# A helical minibinder against a Halomonas DUF1311 protein

The target was a DUF1311 domain-containing protein from Halomonas, and the starting design was a 75-residue minibinder.

Target sequence: MNYIVGLILTFATLPAFASDTAQDCENAMSTMEINQCAQLELGTAEADMQRYLDAVLNEHEADAALVESIQQAQESWEGYRQAHCDAVYTQWRDGTIRGVMSLSCKKQLTQARTHTLWESFLVTMEGESLLPEPEH

Starting design: DELSEEKEKEIMLRLFLYLYYDDEDFLFTSPEEYDEEQKEKRKKVEELIKKHSSQSLNFFENTLKKTKLFKMLAQ

Folding the sequences together gives this model.
């Protein structure tokens, strides 16, 4: 057995991903730590959006034209999110809060996008879906 | 158990001031004890918040409510 395989298994079993995210926010005190909390919350929202997007693309995989259209829409939305939240950053540019405001903007738009992906492409004509309605 | 709406708004404003100016004095100095510079800084931030009725302010506030800093001020 390879010595490296043992180290990889230990590294892969760290519960830190879910625990660190919650604990980082619950332990945040400084401006830097609050920014890190906002970054982690955005990362969680992005992972959730990716999970819904993957389900959308898998559900419609037999329809290549639809898959291509959804992917193009996702790319355009990513550009919009960046530009809009850059405007939020600019709005708050005179304060150190500007970074947290931009990250919160991206989290908001990402959660809204996840709901749009679910509503548009995962709900059947019978009203059922493979994933639950996102809580935003 | 629950904070009054008025107390929560004050805590949030202190956190906004702290994060906007990077100045811990806004966390622990009572507004009644502000000097004139602190009063002007508070007024500026209050005006900025009033001008911004976006959902991103709500998401920012929800993030802050999770922090140890918010919970400490809420005691």

The binder's helix 1 laid Phe16, Leu19 and Tyr20 against target Ile97 and the surface around it, with backbone hydrogen bonds to target Thr96 and Ile97. Helix 4 ran across the target's Ile34, Glu41, Met101 and Gln108, while helix 5 paired backbone to backbone with the target loop at Ala28.

All structures and binding effects here were computed, and none was measured in a laboratory. Each step made substitutions in the template, the best binder up to that point.

## Step 1: Q55N

With Q55N, predicted association with the target was on par with the template. In helix 4, Gln55 had hydrogen-bonded to target Gln108, which the shorter asparagine only grazed. That bond seemed dispensable, and the template stood.

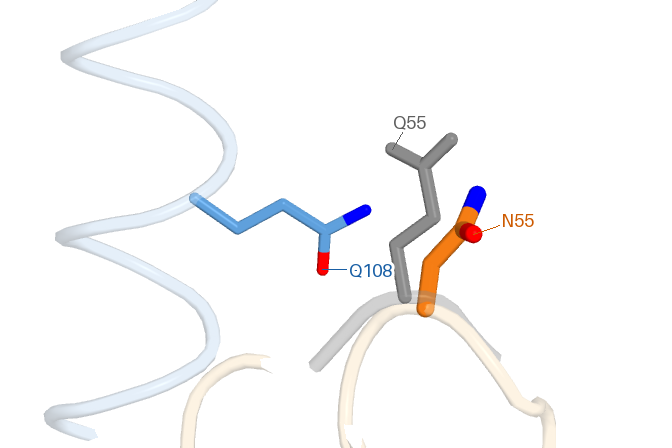
Q55N beside target Gln108, with the old side chain gray, the new one orange and target residues blue. Each close-up shows one of several predicted models, with close polar atoms joined by dashes; some don't hold up in repeat predictions, and the text doesn't count them.

## Step 2: F16L and L69E

The binder was altered by F16L and L69E, and its predicted grip loosened drastically. Phe16 in helix 1 had rested on target Trp92 and Ile97, and Leu69 in helix 5 on target Met29. The variant could not be placed reliably and was dropped. A smaller side chain or a new charge on these nonpolar surfaces could each have been responsible.

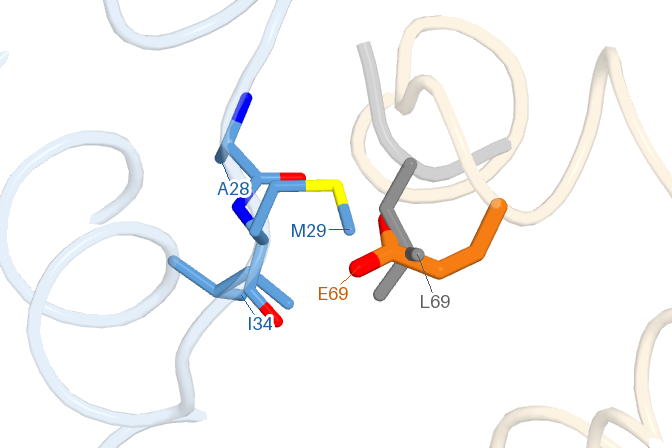
L69E with target Ala28, Met29 and Ile34.

## Step 3: T29I and S30K

T29I and S30K, placed in the template, left predicted binding about where it was. These binder loop positions made no lasting contact with the target before or after, and neither substitution was kept.

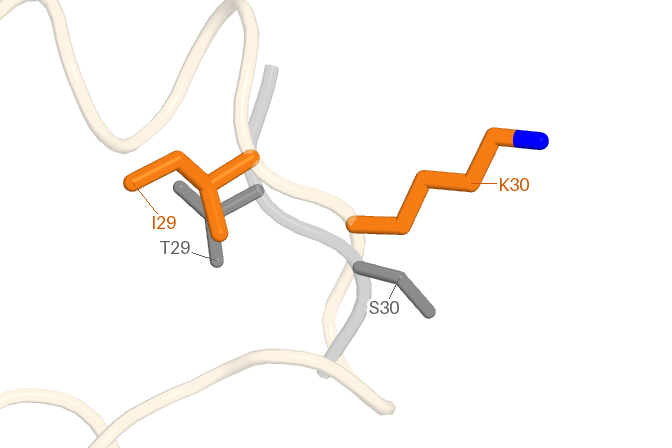
T29I and S30K, with no target residue near enough to draw.

## Step 4: Q38L

Q38L moved predicted binding upward, and this variant became the template. Neither side chain at this helix 3 position engaged the target. Elsewhere, binder Phe16 gained target Met101 and Tyr18 and Asp22 settled against target Thr31, while helix 4 lost some packing. Leucine favors helices and may have steadied the fold, but the contacts gave no direct explanation.

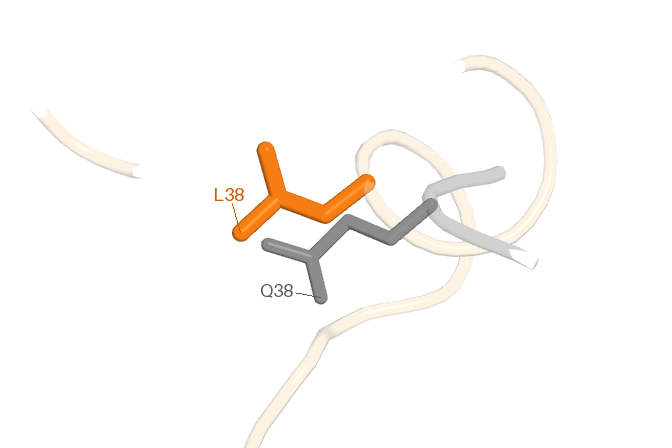
Q38L, with no target residue near enough to draw.

## Step 5: F16Y

F16Y left the binder about equally potent in the prediction. Tyrosine kept target Ile97 and Met101 but gave up Trp92. The hydroxyl was apparently tolerated without benefit, so Phe16 stayed.

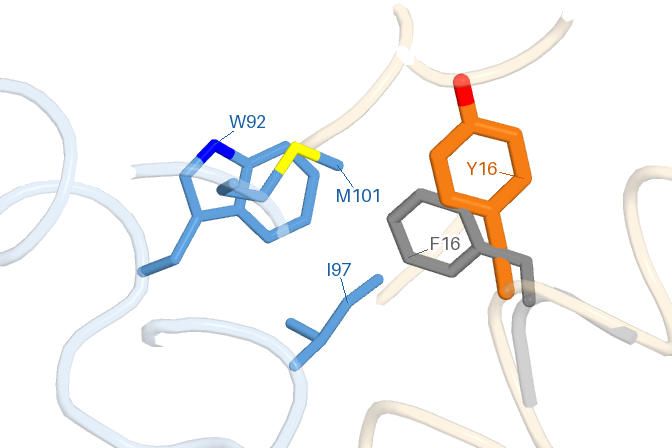
F16Y among target Trp92, Ile97 and Met101.

## Step 6: D22G

For the binder carrying D22G, association was predicted to be strongly disfavored. Asp22, in the loop after helix 1, had hydrogen-bonded to target Thr31 and, through its backbone, to Thr96. Glycine only brushed Thr96. Losing these bonds and freeing the loop probably both hurt, and aspartate was retained.

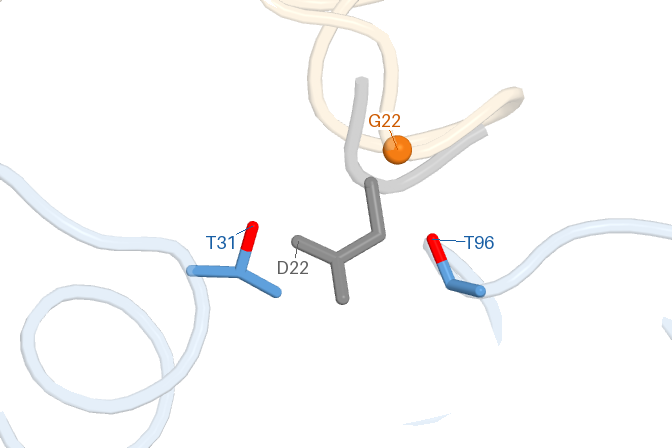
D22G beside target Thr31 and Thr96.

## Step 7: L19F

L19F loosened the modelled grip and was discarded. Leu19 in helix 1 had nestled among target Thr31, Ile34 and Ile97. The ring also reached Met29 and Ser30, but the backbone bond with Ile97 disappeared, as did binder Tyr18's bond to the Thr31 backbone. The extra bulk probably nudged the helix out of position.

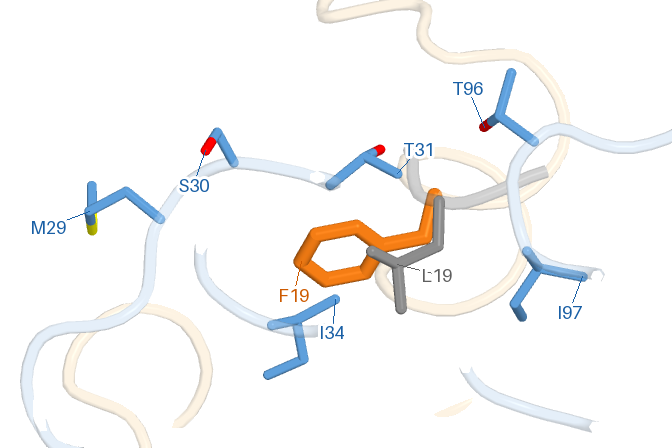
L19F with target Met29, Ser30, Thr31, Ile34, Thr96 and Ile97.

## Step 8: L19Y

L19Y shifted predicted binding unfavorably, and leucine stayed. Tyrosine added a hydrogen bond to the backbone of target Met29, yet sacrificed the same bonds to Ile97 and Thr31 as phenylalanine had. The site appeared too tight for either ring.

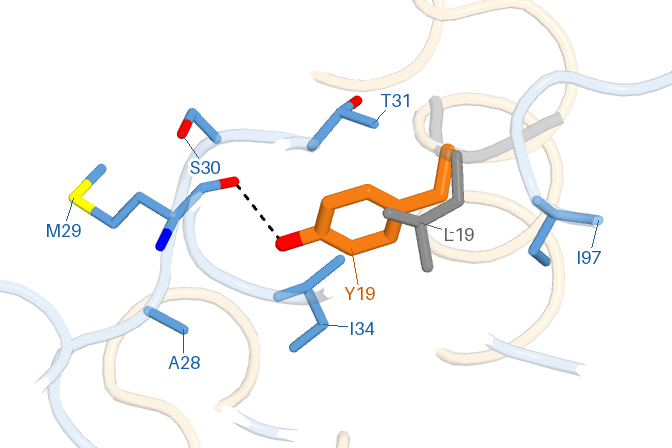
L19Y with target Ala28, Met29, Ser30, Thr31, Ile34 and Ile97.

## Step 9: L57M

L57M sent predicted binding sharply downward and was not kept. Leu57 in helix 4 had only skimmed target Met101, and methionine skimmed Met101 and Trp92. Binder Tyr18 lost its bond to the target Thr31 backbone, but the local contacts did not explain so large a drop.

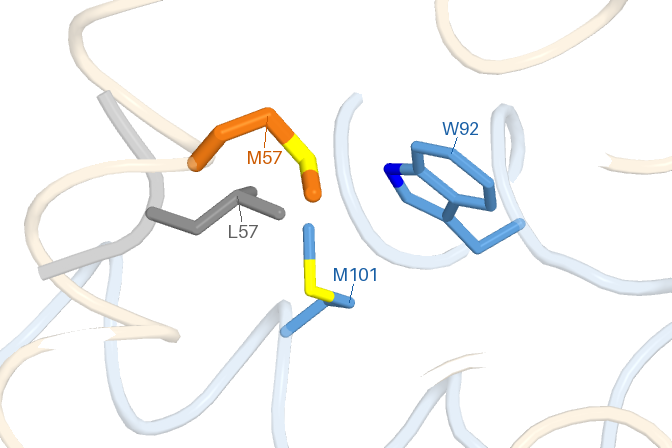
L57M near target Trp92 and Met101.

## Step 10: N58V

N58V gave a binder of about equal predicted potency. In helix 4, Asn58 had hydrogen-bonded to target Lys107 and leaned on Gln108, whereas valine kept only the Gln108 contact. The bond seemed to contribute little, and the template was unchanged.

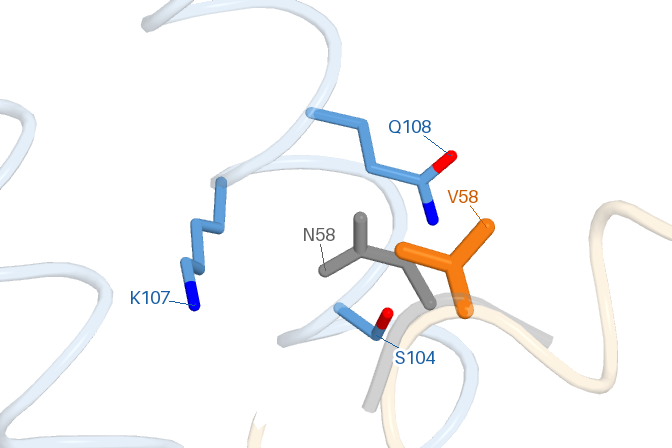
N58V near target Ser104, Lys107 and Gln108.

## Step 11: Y21S

With Y21S, modelled association was heavily disfavored, so tyrosine remained. Tyr21 in helix 1 had only a glancing contact with target Thr96, and serine had no stable one. Binder Tyr18 also lost contacts with target Met29 and Ser30. The ring may have supported the binder's own structure, since its target contact hardly accounted for the loss.

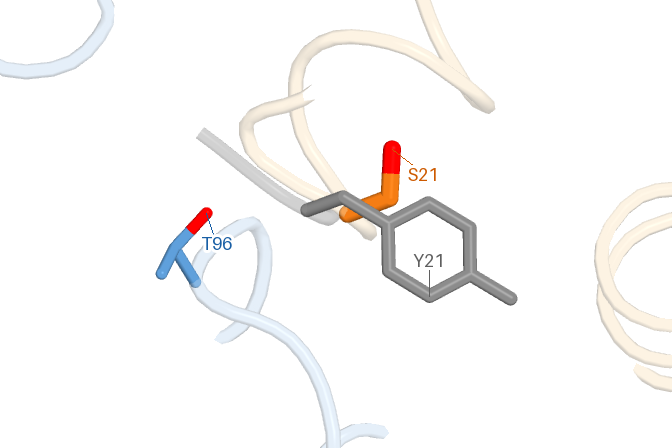
Y21S near target Thr96.

## Step 12: L64F

L64F weakened the predicted grip and was set aside. Leu64 in helix 4 had sat on target Ile34, and phenylalanine reached Val100 as well. However, binder Tyr20 lost target Asp94 and Asp22 lost its backbone bond to Thr96, suggesting that the ring displaced the neighboring contacts.

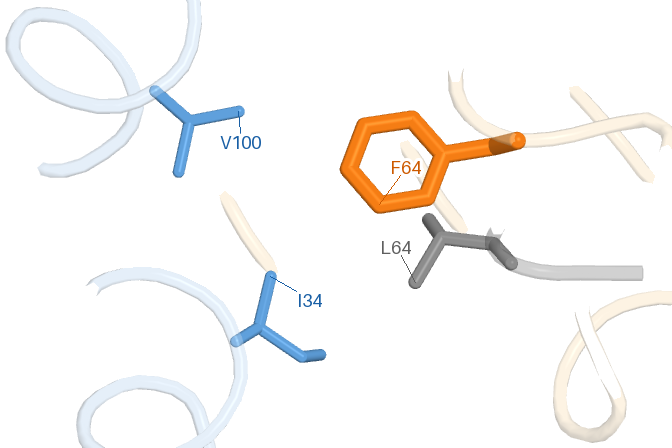
L64F against target Ile34 and Val100.

## Step 13: T63Y

T63Y, placed in the template, left computed binding roughly unchanged. Thr63 in helix 4 had hydrogen-bonded to target Glu41. Tyrosine instead bonded to the backbone of target Cys25 and lay against Cys37. The exchange looked even, and threonine stayed.

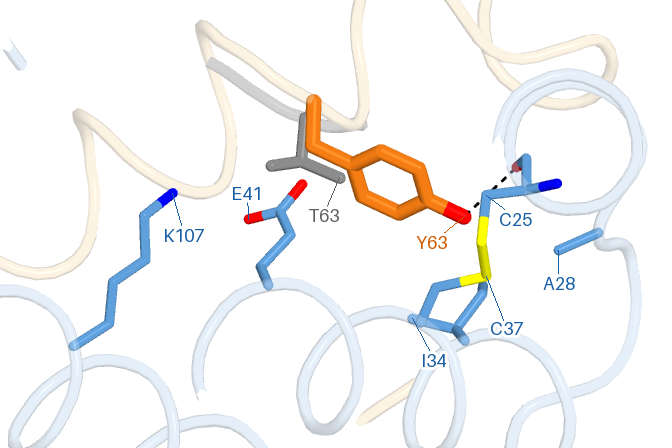
T63Y with target Cys25, Ala28, Ile34, Cys37, Glu41 and Lys107.

## Step 14: P31D

P31D moved predicted binding downward and was not adopted. Neither residue at this binder loop position held a target contact, although binder Asp22 lost its backbone bond to target Thr96. Proline's rigidity may have helped shape the loop.

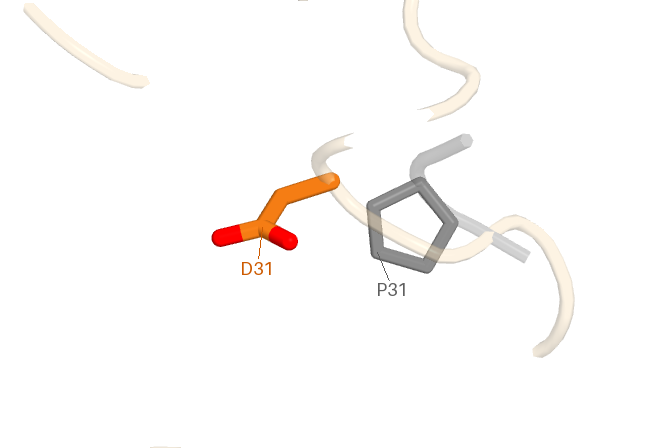
P31D, with no target residue near enough to draw.

## Step 15: L48K

L48K made the binder far less potent in the prediction, and leucine was retained. Leu48 in helix 3 had lightly touched target Trp92. Lysine packed against it more fully, but binder Tyr18 and Asp22 lost their packing on target Thr31. A charge in this nonpolar spot may have unsettled the binder's helices.

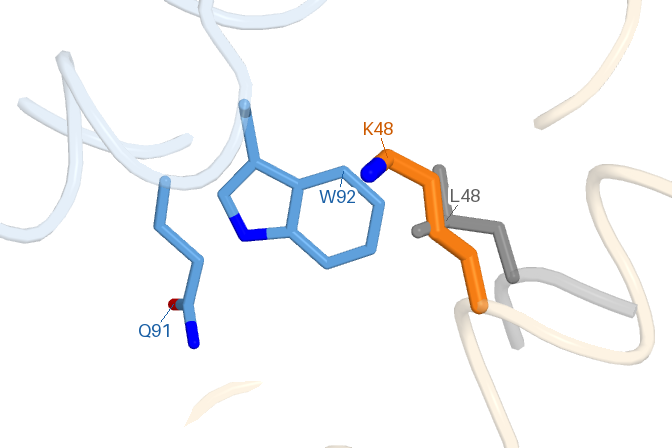
L48K beside target Gln91 and Trp92.

## Step 16: F16M

For the binder carrying F16M, predicted association was strongly favored, making it the new template. Methionine kept target Trp92 and Ile97 and released Met101. In helix 4, Gln55 gained target Val88 and a hydrogen bond to Gln91, and Asn58 bonded to target Gln108. The flexible side chain perhaps let that helix reseat.

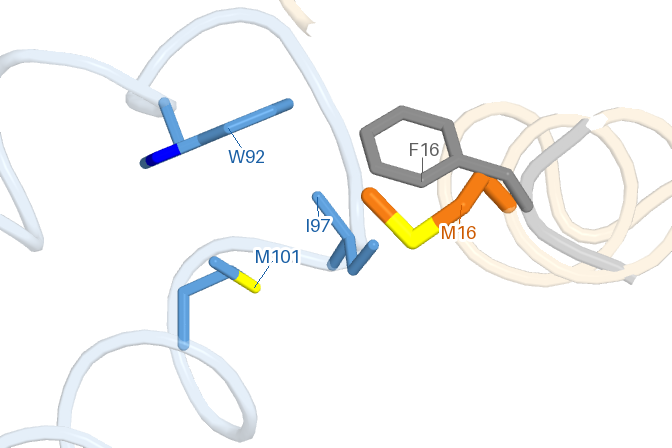
F16M among target Trp92, Ile97 and Met101.

## Step 17: M16F and L57E

M16F and L57E together tightened the predicted grip, and both were kept. The restored Phe16 covered target Trp92 and Ile97 as methionine had, while neither Leu57 nor Glu57 held a target contact. Binder Thr63 gained packing on target Glu41.

This variant differed from the step 4 template only by L57E, so glutamate accounted for the gain over that design. Given the poor result with Met57, the position may prefer a polar, solvent-facing side chain, though the contacts did not establish why.

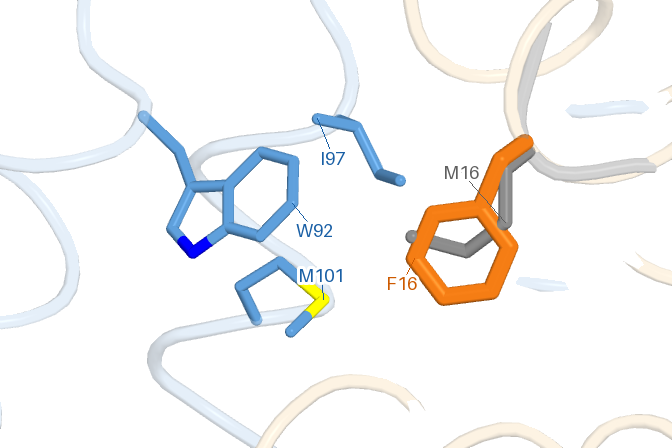
M16F among target Trp92, Ile97 and Met101.

## What the target wants

The step 17 design was the best overall. It carried only Q38L and L57E, and was predicted to bind far better than the start.

Final design: DELSEEKEKEIMLRLFLYLYYDDEDFLFTSPEEYDEELKEKRKKVEELIKKHSSQSENFFENTLKKTKLFKMLAQ

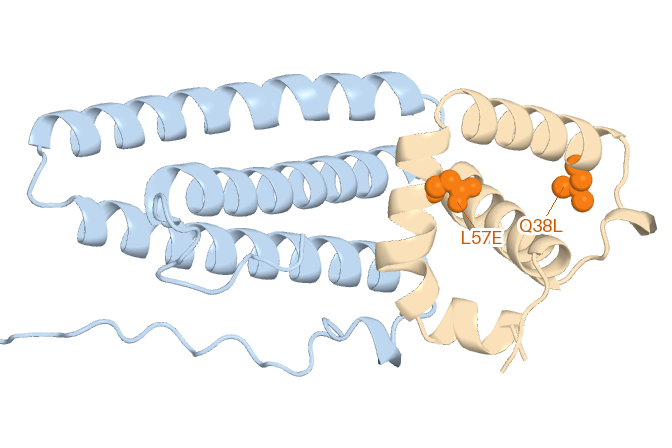
The final complex, with the target pale blue, the binder pale orange and side chains that differ from the start as orange spheres.

The predictions favored nonpolar cover for target Trp92 and Ile97, supplied by phenylalanine or methionine at binder position 16 along with Leu19 and Tyr20. They also favored preserving the backbone bonds to target Thr96 and Ile97, and the bonds from binder Tyr18 and Asp22 to target Thr31. Binder Phe59 lay on target Val100 and Met101, and helix 5 held target Ala28 by its backbone and Met29 by nonpolar packing, though neither feature was tested alone.

Leucine suited binder positions 19 and 64, where aromatic rings added contacts but lowered predicted binding. The polar positions 55, 58 and 63 tolerated the substitutions tried. Residues with little or no target contact still mattered: the predictions favored Tyr21, Pro31, Leu38, Leu48 and Glu57 in the binder, and argued most strongly against serine at 21, glycine at 22, lysine at 48, methionine at 57, and F16L combined with L69E.